# Mutating an antibody Fv against a bacterial TfoX N-terminal domain-containing protein

Target sequence: MTMSPNFREYLVDQLEPFGPVTAKRMFGGGGLFRDGTMFALIADDVLYLKADEQNQADFEDRGMGPFFYEKKDRKEPVKMSYWEVPPNVLEDPGELCQWAVRAWEAARRSGTGKKNKKKAGAAPGGAQ

Starting Fv: VH: EVQLVESGGGLVQPGRSLRLSCAASGFTISYYNVNWVRQAPGKGLEWVSGIIGPDGITSYADSVQGRFTISRDNGKNSLYLQMNSLRAEDTALYFCAKNLGQASWYGRFDVWGQGTMVTVSS VL: QSELTQPRSVSGSPGQSVTISCTGSSSNVELIDYIHWYQQHPGKAPKLLISGASFRQSGVPDRFSGSKSGNTASLTISGLQAEDEADYYCQSADQSLKTVVFGTGTDVTVL

A model of the two together, with the target as the first chain:
């Protein structure tokens, strides 16, 4: 999994209207944060946005799916609640920022509020 | 290192069958979108078929629909193309290609094999 | 079944700029929404240069750039060099048919 410097810079430029975004390297990929809330992950230079029941249909209607990773002790992948951004959304800053707002709201609803993430983030190994 | 190695090409007569293999290393084939892309001698690239992610959803170009079947064997970390009812226009170098990203049909083929040649001739 | 049309060939002298167009059919304008560009030298597999309209892949020189306007995507090679002599393909996908489409290909010659 990777987040290249070029892809990070590209995303920062595309997300400028959304607000100040912090990128953190995480396990060879990356996480994107706004106001301490992780709303996106990056793996292999692909952007995935946080989704729940309120915004997941946006992704499904476009033929997108969730991020998943292999777990060494199991043959089945672990699905995560981050969904791939459609290409036409990724390259339209106005659309991308609207989708990012909904993802940020989904992350806030999950109770993983990032202002307290330092305390809570010590507990979950590998969970998102 | 991520690699794809094709094999199984050869000379076959029209109407016959051939099975291509693509051995993947450096990644788990069942978690990524993998594809067959062909190139007739002196011609452009033509997408043939793809299989997407853990759900194994398949798709085919119109020119091969009903004649070709894409599949994978997760235990051997390999992709296959079963080619039935071969025609002269199927003559091409066949590449195996890995998609960048896991749940999308939008291409971004970041890793390619060197290809295996299929010649369909009487 | 939508096609992506490219000029058959373009040429330029070292140091010049060349631009390769990739035009979608008028009946499927969504093909241009997310274009990728590949370089292919003779006897080699294709190499991904640009993902999407403008995202250059790691290790690709910054003289390669992509853009789109209307129903056309473009690859520009500024400061053309001898090693840029190759075939170039655009590629998109038809989201509703779940198929992948390559452009017709462009042969770049460096004089």
């Amino acid at each position: 999994m990777t987040m290249s410097p070029n892809f990070r810079e590209y995303l920062v430029d595309q997300l400028e209207p959304f607000g100040p975004v912090t990128a953190k390297r995480m396990f060879g990929g990356g996480g994107l944060f706004r106001d301490g809330t992780m709303f996106a992950l990056i793996a292999d230079d692909v952007l995935y946005l946080k989704a729940d029941e309120q915004n997941q249909a946006d992704f499904e209607d476009r033929g997108m799916g969730p991020f998943f990773y292999e777990k060494k002790d199991r043959k089945e992948p672990v699905k995560m609640s981050y969904w791939e951004v459609p290409p036409n959304v990724l390259e339209d800053p106005g659309e991308l920022c609207q989708w990012a707002v909904r993802a940020w709201e989904a992350a806030r609803r999950s109770g993983t509020g990032k202002k307290n993430k330092k305390k809570a983030g010590a507990a979950p190994g590998g969970a998102q | 290192e991520v690699q794809l190695v094709e094999s199984g090409g050869g000379l076959v007569q029209p109407g016959r069958s051939l099975r291509l293999s693509c051995a993947a290393s450096g990644f788990t084939i069942s978690y990524y979108n993998v594809n067959w892309v062909r190139q007739a001698p002196g011609k452009g690239l033509e997408w043939v078929s793809g299989i997407i992610g853990p759900d194994g959803i398949t798709s085919y170009a119109d020119s091969v629909q009903g004649r070709f079947t894409i599949s994978r064997d997760n235990g051997k970390n390999s992709l296959y193309l079963q080619m039935n009812s071969l025609r002269a226009e199927d003559t091409a170098l066949y590449f195996c290609a890995k998609n960048l990203g896991q749940a999308s049909w939008y291409g971004r083929f970041d890793v390619w094999g060197q290809g295996t040649m299929v010649t369909v001739s009487s | 079944q939508s096609e992506l049309t490219q000029p058959r060939s373009v040429s330029g002298s070292p140091g010049q700029s060349v631009t390769i167009s990739c035009t979608g059919s008028s009946s499927n304008v969504e093909l241009i929404d997310y274009i990728h560009w590949y370089q292919q030298h003779p006897g080699k597999a294709p190499k991904l240069l640009i993902s999407g309209a403008s995202f250059r892949q790691s290790g690709v020189p910054d003289r390669f750039s992509g853009s789109k306007s209307g129903n056309t995507a473009s690859l520009t090679i500024s400061g053309l060099q001898a090693e840029d002599e190759a075939d170039y393909y655009c590629q998109s996908a038809d989201q509703s048919l779940k198929t992948v489409v390559f452009g017709t290909g462009t042969d770049v010659t460096v004089l």

The site centres on the target's Arg62–Glu70 stretch, mostly loop, and its Glu84–Glu91 segment, with Phe7, Asp44 and Pro77 also involved. It mixes exposed backbone, hydrophobic side chains and acidic groups.

Antibody residues are marked heavy or light, and numbering runs sequentially along each chain. All structures and outcomes here are computed, not measured.

## Heavy L100K, light F55L and light Q95L

Do these mutations bring a gain, a loss or no change? A predicted gain, making this design the baseline.

Heavy position 100 shifts from target Asp44 to Val46, and lysine's positive charge may suit that acidic neighbourhood. Light Leu55 trades phenylalanine's contacts with target Asn6 and Phe7 for Tyr10, while its backbone and that of light Ser54 hydrogen-bond to target Glu91. Light Leu95 rests against target Arg62, replacing a hydrogen bond, and heavy Trp105 engages target Gly63. No single mutation can take the credit.

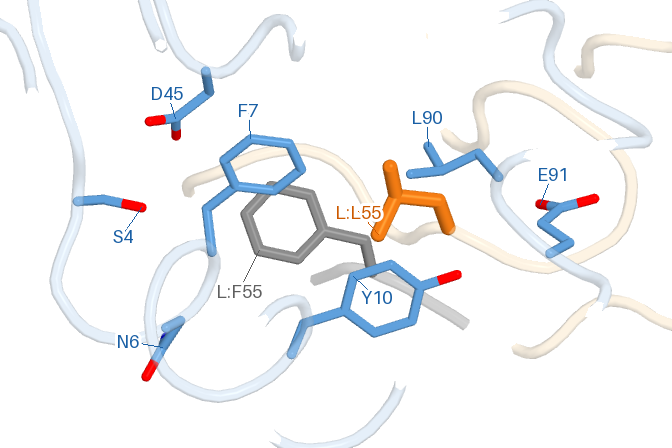
Light F55L near target Phe7, Tyr10 and Glu91, with the old side chain gray, the new one orange and target residues blue. The close-ups each come from a single predicted structure, whose polar contacts are dashed; the discussion ignores those that don't recur across predictions.

## Heavy Y31L and W105Y

If we make this pair, do we lose affinity? No, predicted affinity rises, and both mutations join the baseline.

Heavy Tyr31 touches target Glu70 and Pro77, whereas leucine meets Phe68, Tyr69 and Pro77, plausibly a better hydrophobic match. Heavy Tyr105 stays against target Gly63, though without the backbone hydrogen bond in this model. Either mutation could be responsible.

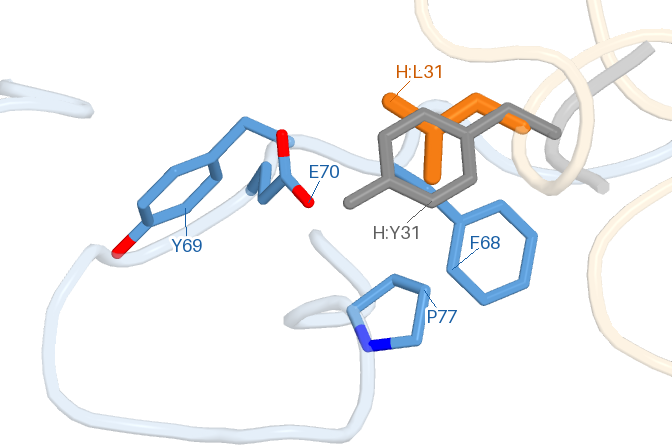
Heavy Y31L beside target Phe68, Tyr69, Glu70 and Pro77.

## Heavy A103K

What does this mutation mean for binding? Predicted binding is much weaker, so the baseline stands.

Like alanine, lysine touches target Gly65, but elsewhere light Asp33 loses target Asn88. That small difference hardly explains the drop. A long, charged side chain may be difficult to accommodate so near the target's backbone.

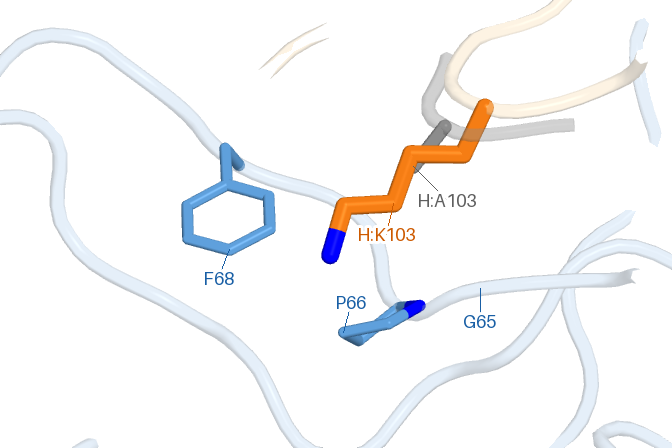
Heavy A103K beside target Gly65, Pro66 and Phe68.

## Light L55Y

Gain, loss or no change from this tyrosine? A predicted loss, and light Leu55 stays.

Tyrosine keeps target Tyr10 and adds Phe7, but the backbone hydrogen bond to target Glu91 disappears. A bulky ring may fit this helical surface less comfortably than an aliphatic side chain.

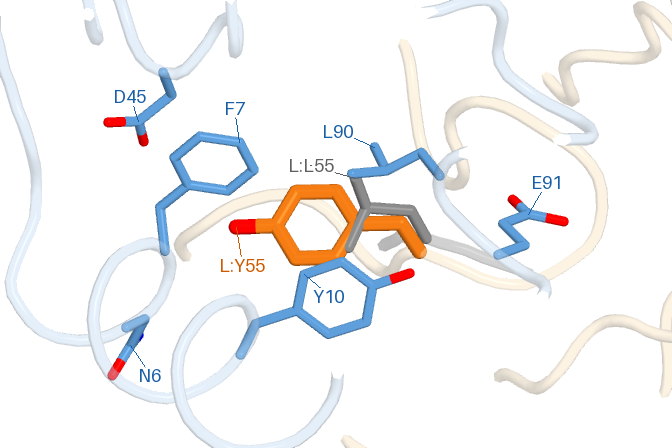
Light L55Y near target Phe7, Tyr10 and Glu91.

## Heavy T58I and light L55I

If we introduce these isoleucines, do we lose affinity? No, predicted affinity is about the same, and the baseline is unchanged.

Heavy position 58 has no lasting target contact either way. Light Ile55 touches target Tyr10, Leu90 and Glu91 without leucine's backbone hydrogen bond. That bond therefore seems dispensable, leaving shape as the likelier problem with tyrosine.

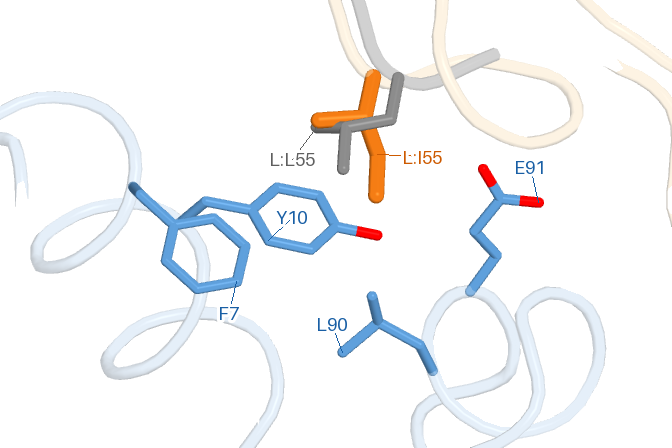
Light L55I among target Phe7, Tyr10, Leu90 and Glu91.

## Heavy N33S, heavy N99D and light L55I

How does binding respond to this combination? It is predicted to weaken, so none of it carries forward.

Neither heavy position holds a target contact before or after, and light Ile55 still meets target Tyr10. Elsewhere, heavy Lys100 loses target Asp45, and light Tyr34 replaces light Asp33 against target Asn88. Since the previous design tolerates light L55I, suspicion falls on the heavy mutations, which may alter loop shape.

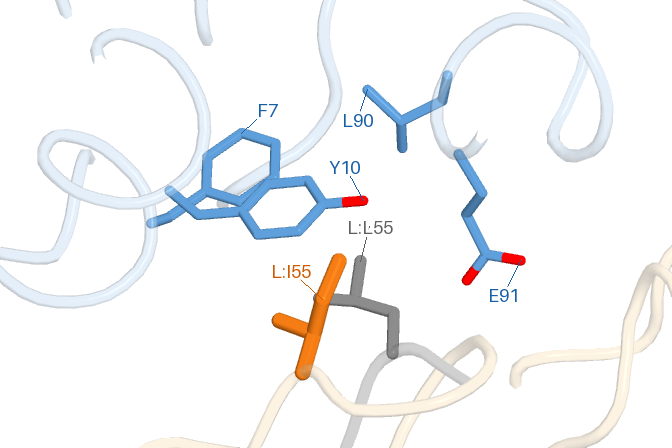
Light L55I with target Tyr10, Leu90 and Glu91.

## Heavy Y105L and light Y34D

Is this pair a gain, a loss or neither? A predicted loss, and the baseline keeps both tyrosines.

Heavy Leu105 lets go of target Gly63. Light Asp34 retains target Pro87 and hydrogen-bonds to the backbone of Asn88, but other antibody residues lose packing against target Met64, Phe68 and Asn88. One or both rings may help seat the surrounding loops.

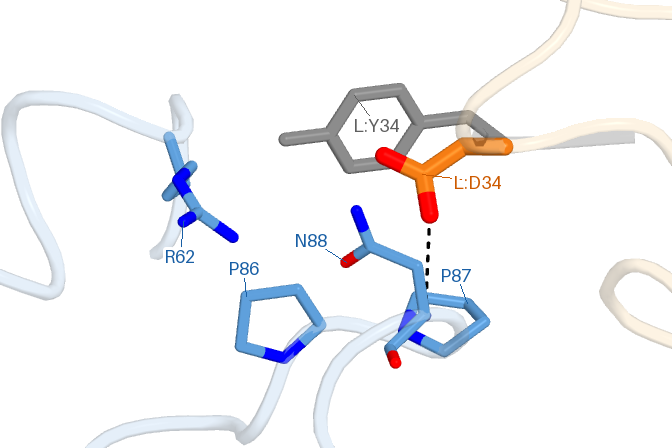
Light Y34D near target Arg62, Pro87 and Asn88.

## Heavy Y106N, light D33S and light L95Q

Do these mutations cost us affinity? No, modelled affinity roughly holds, and the baseline stays put.

Heavy Asn106 preserves tyrosine's hydrogen bond to target Glu84 but not its contacts with Met64 and Pro87. Heavy Ser104 gains hydrogen bonds to target Glu84 and the Gly65 backbone. Light Ser33 and light Gln95 still touch target Asn88 and Arg62, respectively. Gains and losses may be cancelling.

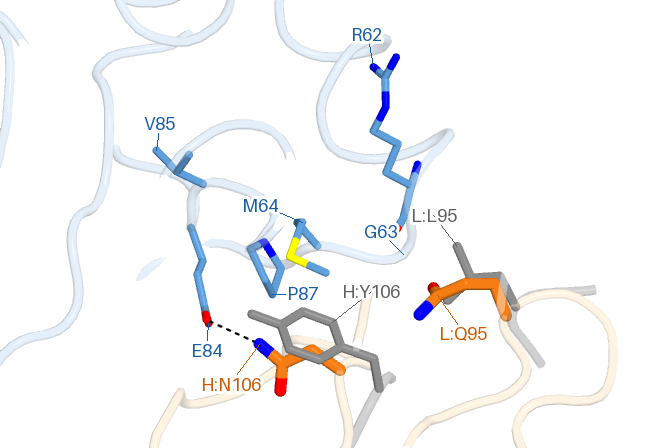
Heavy Y106N and light L95Q with target Arg62, Met64, Glu84 and Pro87.

## Heavy Y106N

What does this mutation do to binding on its own? It enhances predicted binding and enters the baseline.

This time asparagine keeps the contacts with target Met64 and Pro87 as well as the Glu84 bond. Heavy Ser104 again bonds to target Gly65 and Glu84, and light Tyr34 reaches target Met64. The smaller side chain may let its neighbours settle closer, outweighing the loss of heavy Ala103's contact with target Gly65 and light Leu55's bond to target Glu91. The previous design's light mutations, taken together, apparently mask this benefit.

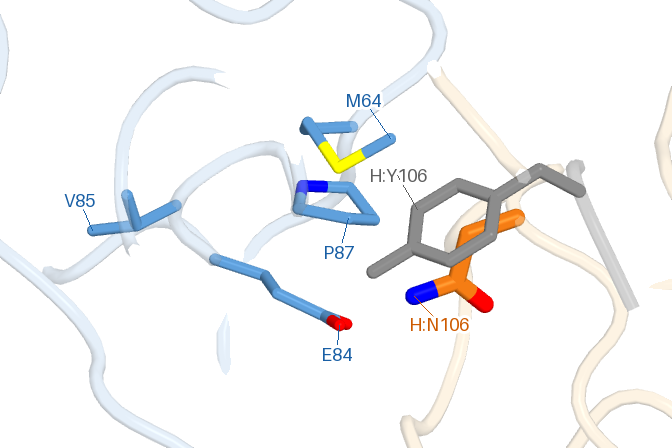
Heavy Y106N beside target Met64, Glu84 and Pro87.

## Heavy A103Y and light L95Q

Gain, loss or no change from these two? A predicted loss, so neither is kept.

Where alanine only grazes the surface, heavy Tyr103 contacts target Met64, Gly65, Pro66 and Glu84 and adds hydrogen bonds. However, other heavy residues lose packing against target Val46, Phe68 and Pro77, and light Gln95 leaves target Arg62. The ring may make its contacts by displacing others, though the light mutation could share the blame.

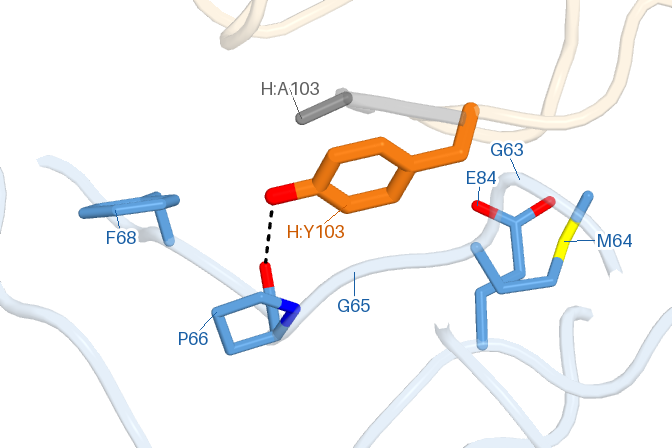
Heavy A103Y with target Met64, Gly65, Pro66 and Glu84.

## Heavy P54L, light Y34E and light A53Q

If we make these mutations, do we lose affinity? Yes, predicted affinity falls sharply, and the baseline stands.

Heavy Leu54 keeps target Phe68 but loses Pro77. Light Glu34 retains target Pro87 while giving up Met64 and the hydrogen bond to Arg62's backbone. Light Gln53 adds contact with target Glu91. Lost packing and extra negative charge near an acidic surface are both plausible causes.

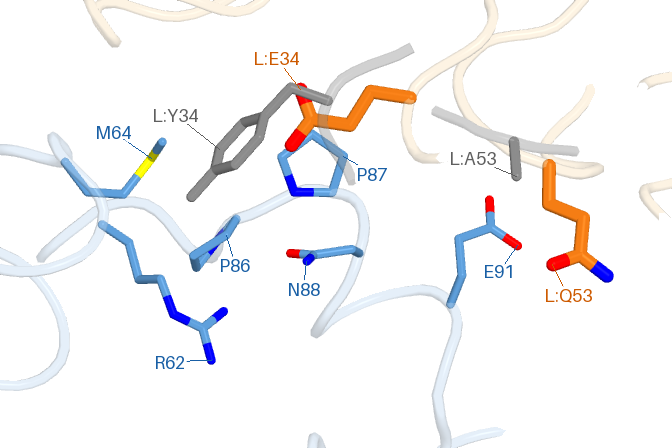
Light Y34E and A53Q near target Arg62, Met64, Pro87 and Glu91.

## Heavy Y32D and light Y34W

What is the consequence of this pair for binding? Greatly reduced binding is predicted, so neither is adopted.

Heavy Asp32 forfeits tyrosine's hydrogen bond to target Asp44 and may repel that carboxylate. Light Trp34 covers target Met64, Pro86 and Pro87 but lacks the bond to Arg62's backbone. Either tyrosine's hydroxyl could matter.

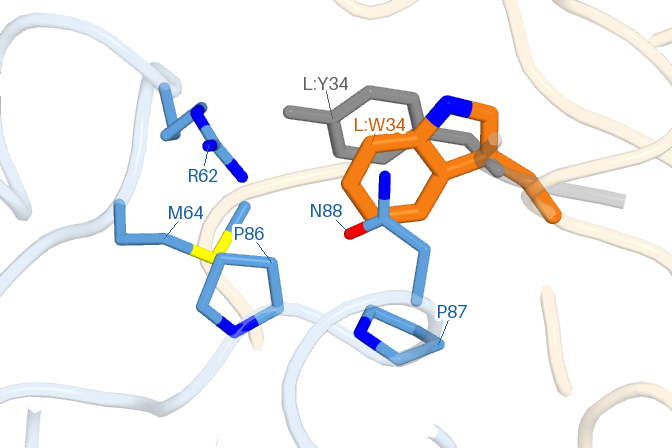
Light Y34W beside target Arg62, Met64, Pro86 and Pro87.

## Heavy T28I, P54D and N106Y

Does this set give a gain, a loss or no change? A large predicted loss, leaving the baseline intact.

Heavy Ile28 touches target Glu70 but cannot supply threonine's hydrogen bond. Heavy Asp54 loses target Pro77 and puts a charge beside Phe68. Heavy Tyr106 reverses a favorable mutation, here losing target Pro87 and the Glu84 bond. Each may contribute.

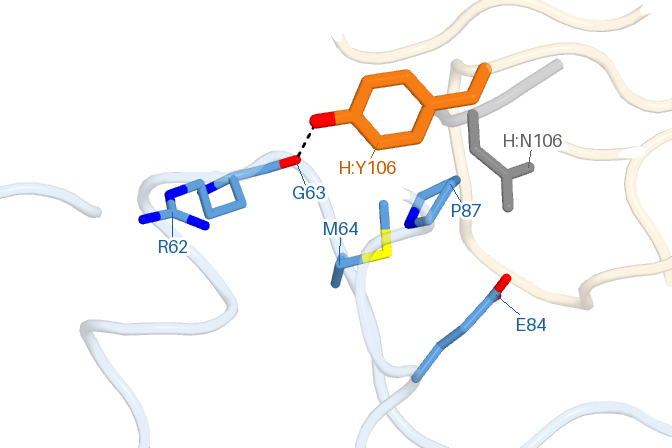
Heavy N106Y near target Met64, Glu84 and Pro87.

## Heavy G101K, Q102M and S104Y

If we change CDR-H3 this way, do we lose affinity? Yes, computed affinity drops steeply, and the baseline remains.

Heavy Lys101 reaches target Val46, which glycine only brushes. But heavy Met102 loses glutamine's hold on target Phe67 and Phe68, and heavy Tyr104 loses serine's hydrogen bonds to target Gly65 and Glu84. Added bulk and missing polar partners probably disrupt the loop's fit.

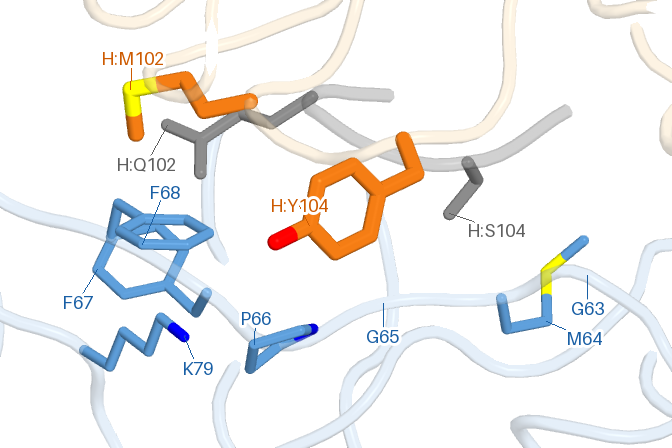
Heavy S104Y and Q102M along target Met64, Gly65, Phe67 and Phe68.

## What this target wants

The best design combines heavy Y31L, L100K, W105Y and Y106N with light F55L and Q95L. It is predicted to bind far better than the start, with a confidently modelled interface.

Final Fv: VH: EVQLVESGGGLVQPGRSLRLSCAASGFTISLYNVNWVRQAPGKGLEWVSGIIGPDGITSYADSVQGRFTISRDNGKNSLYLQMNSLRAEDTALYFCAKNKGQASYNGRFDVWGQGTMVTVSS VL: QSELTQPRSVSGSPGQSVTISCTGSSSNVELIDYIHWYQQHPGKAPKLLISGASLRQSGVPDRFSGSKSGNTASLTISGLQAEDEADYYCQSADLSLKTVVFGTGTDVTVL

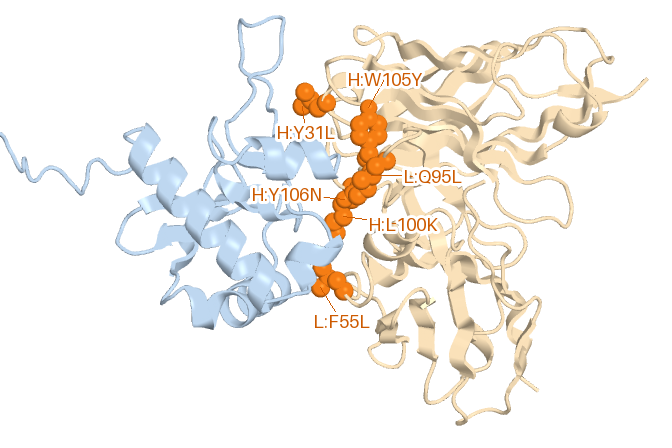
The final complex, with the target pale blue, the binder pale orange and side chains that differ from the start as orange spheres.

The predictions favor a polar CDR-H3 that follows the target's backbone. Heavy Gln102, Ser104 and Tyr105 hydrogen-bond to the backbones of target Phe68, Gly65 and Gly63, respectively. Heavy Ser104, Asn106 and Arg108 converge on target Glu84, the arginine through a salt bridge, while heavy Lys100 lies against target Asp45 and Val46.

Around that core, they favor compact hydrophobic residues: heavy Leu31 and Pro54 against target Phe68 and Pro77, leucine or isoleucine at light 55 against target Tyr10, and light Leu95 against target Arg62. Hydroxyl-bearing heavy Thr28, heavy Tyr32 and light Tyr34 bond to target Glu70, Asp44 and the Arg62 backbone, respectively.

The clearest things to avoid are lysine at heavy 103 and tyrosine at heavy 106 or light 55. The predictions also disfavor designs with added bulk at heavy 101, 103 or 104, or acids at heavy 32, 54, 99 or light 34, though that evidence comes mostly from combined mutations.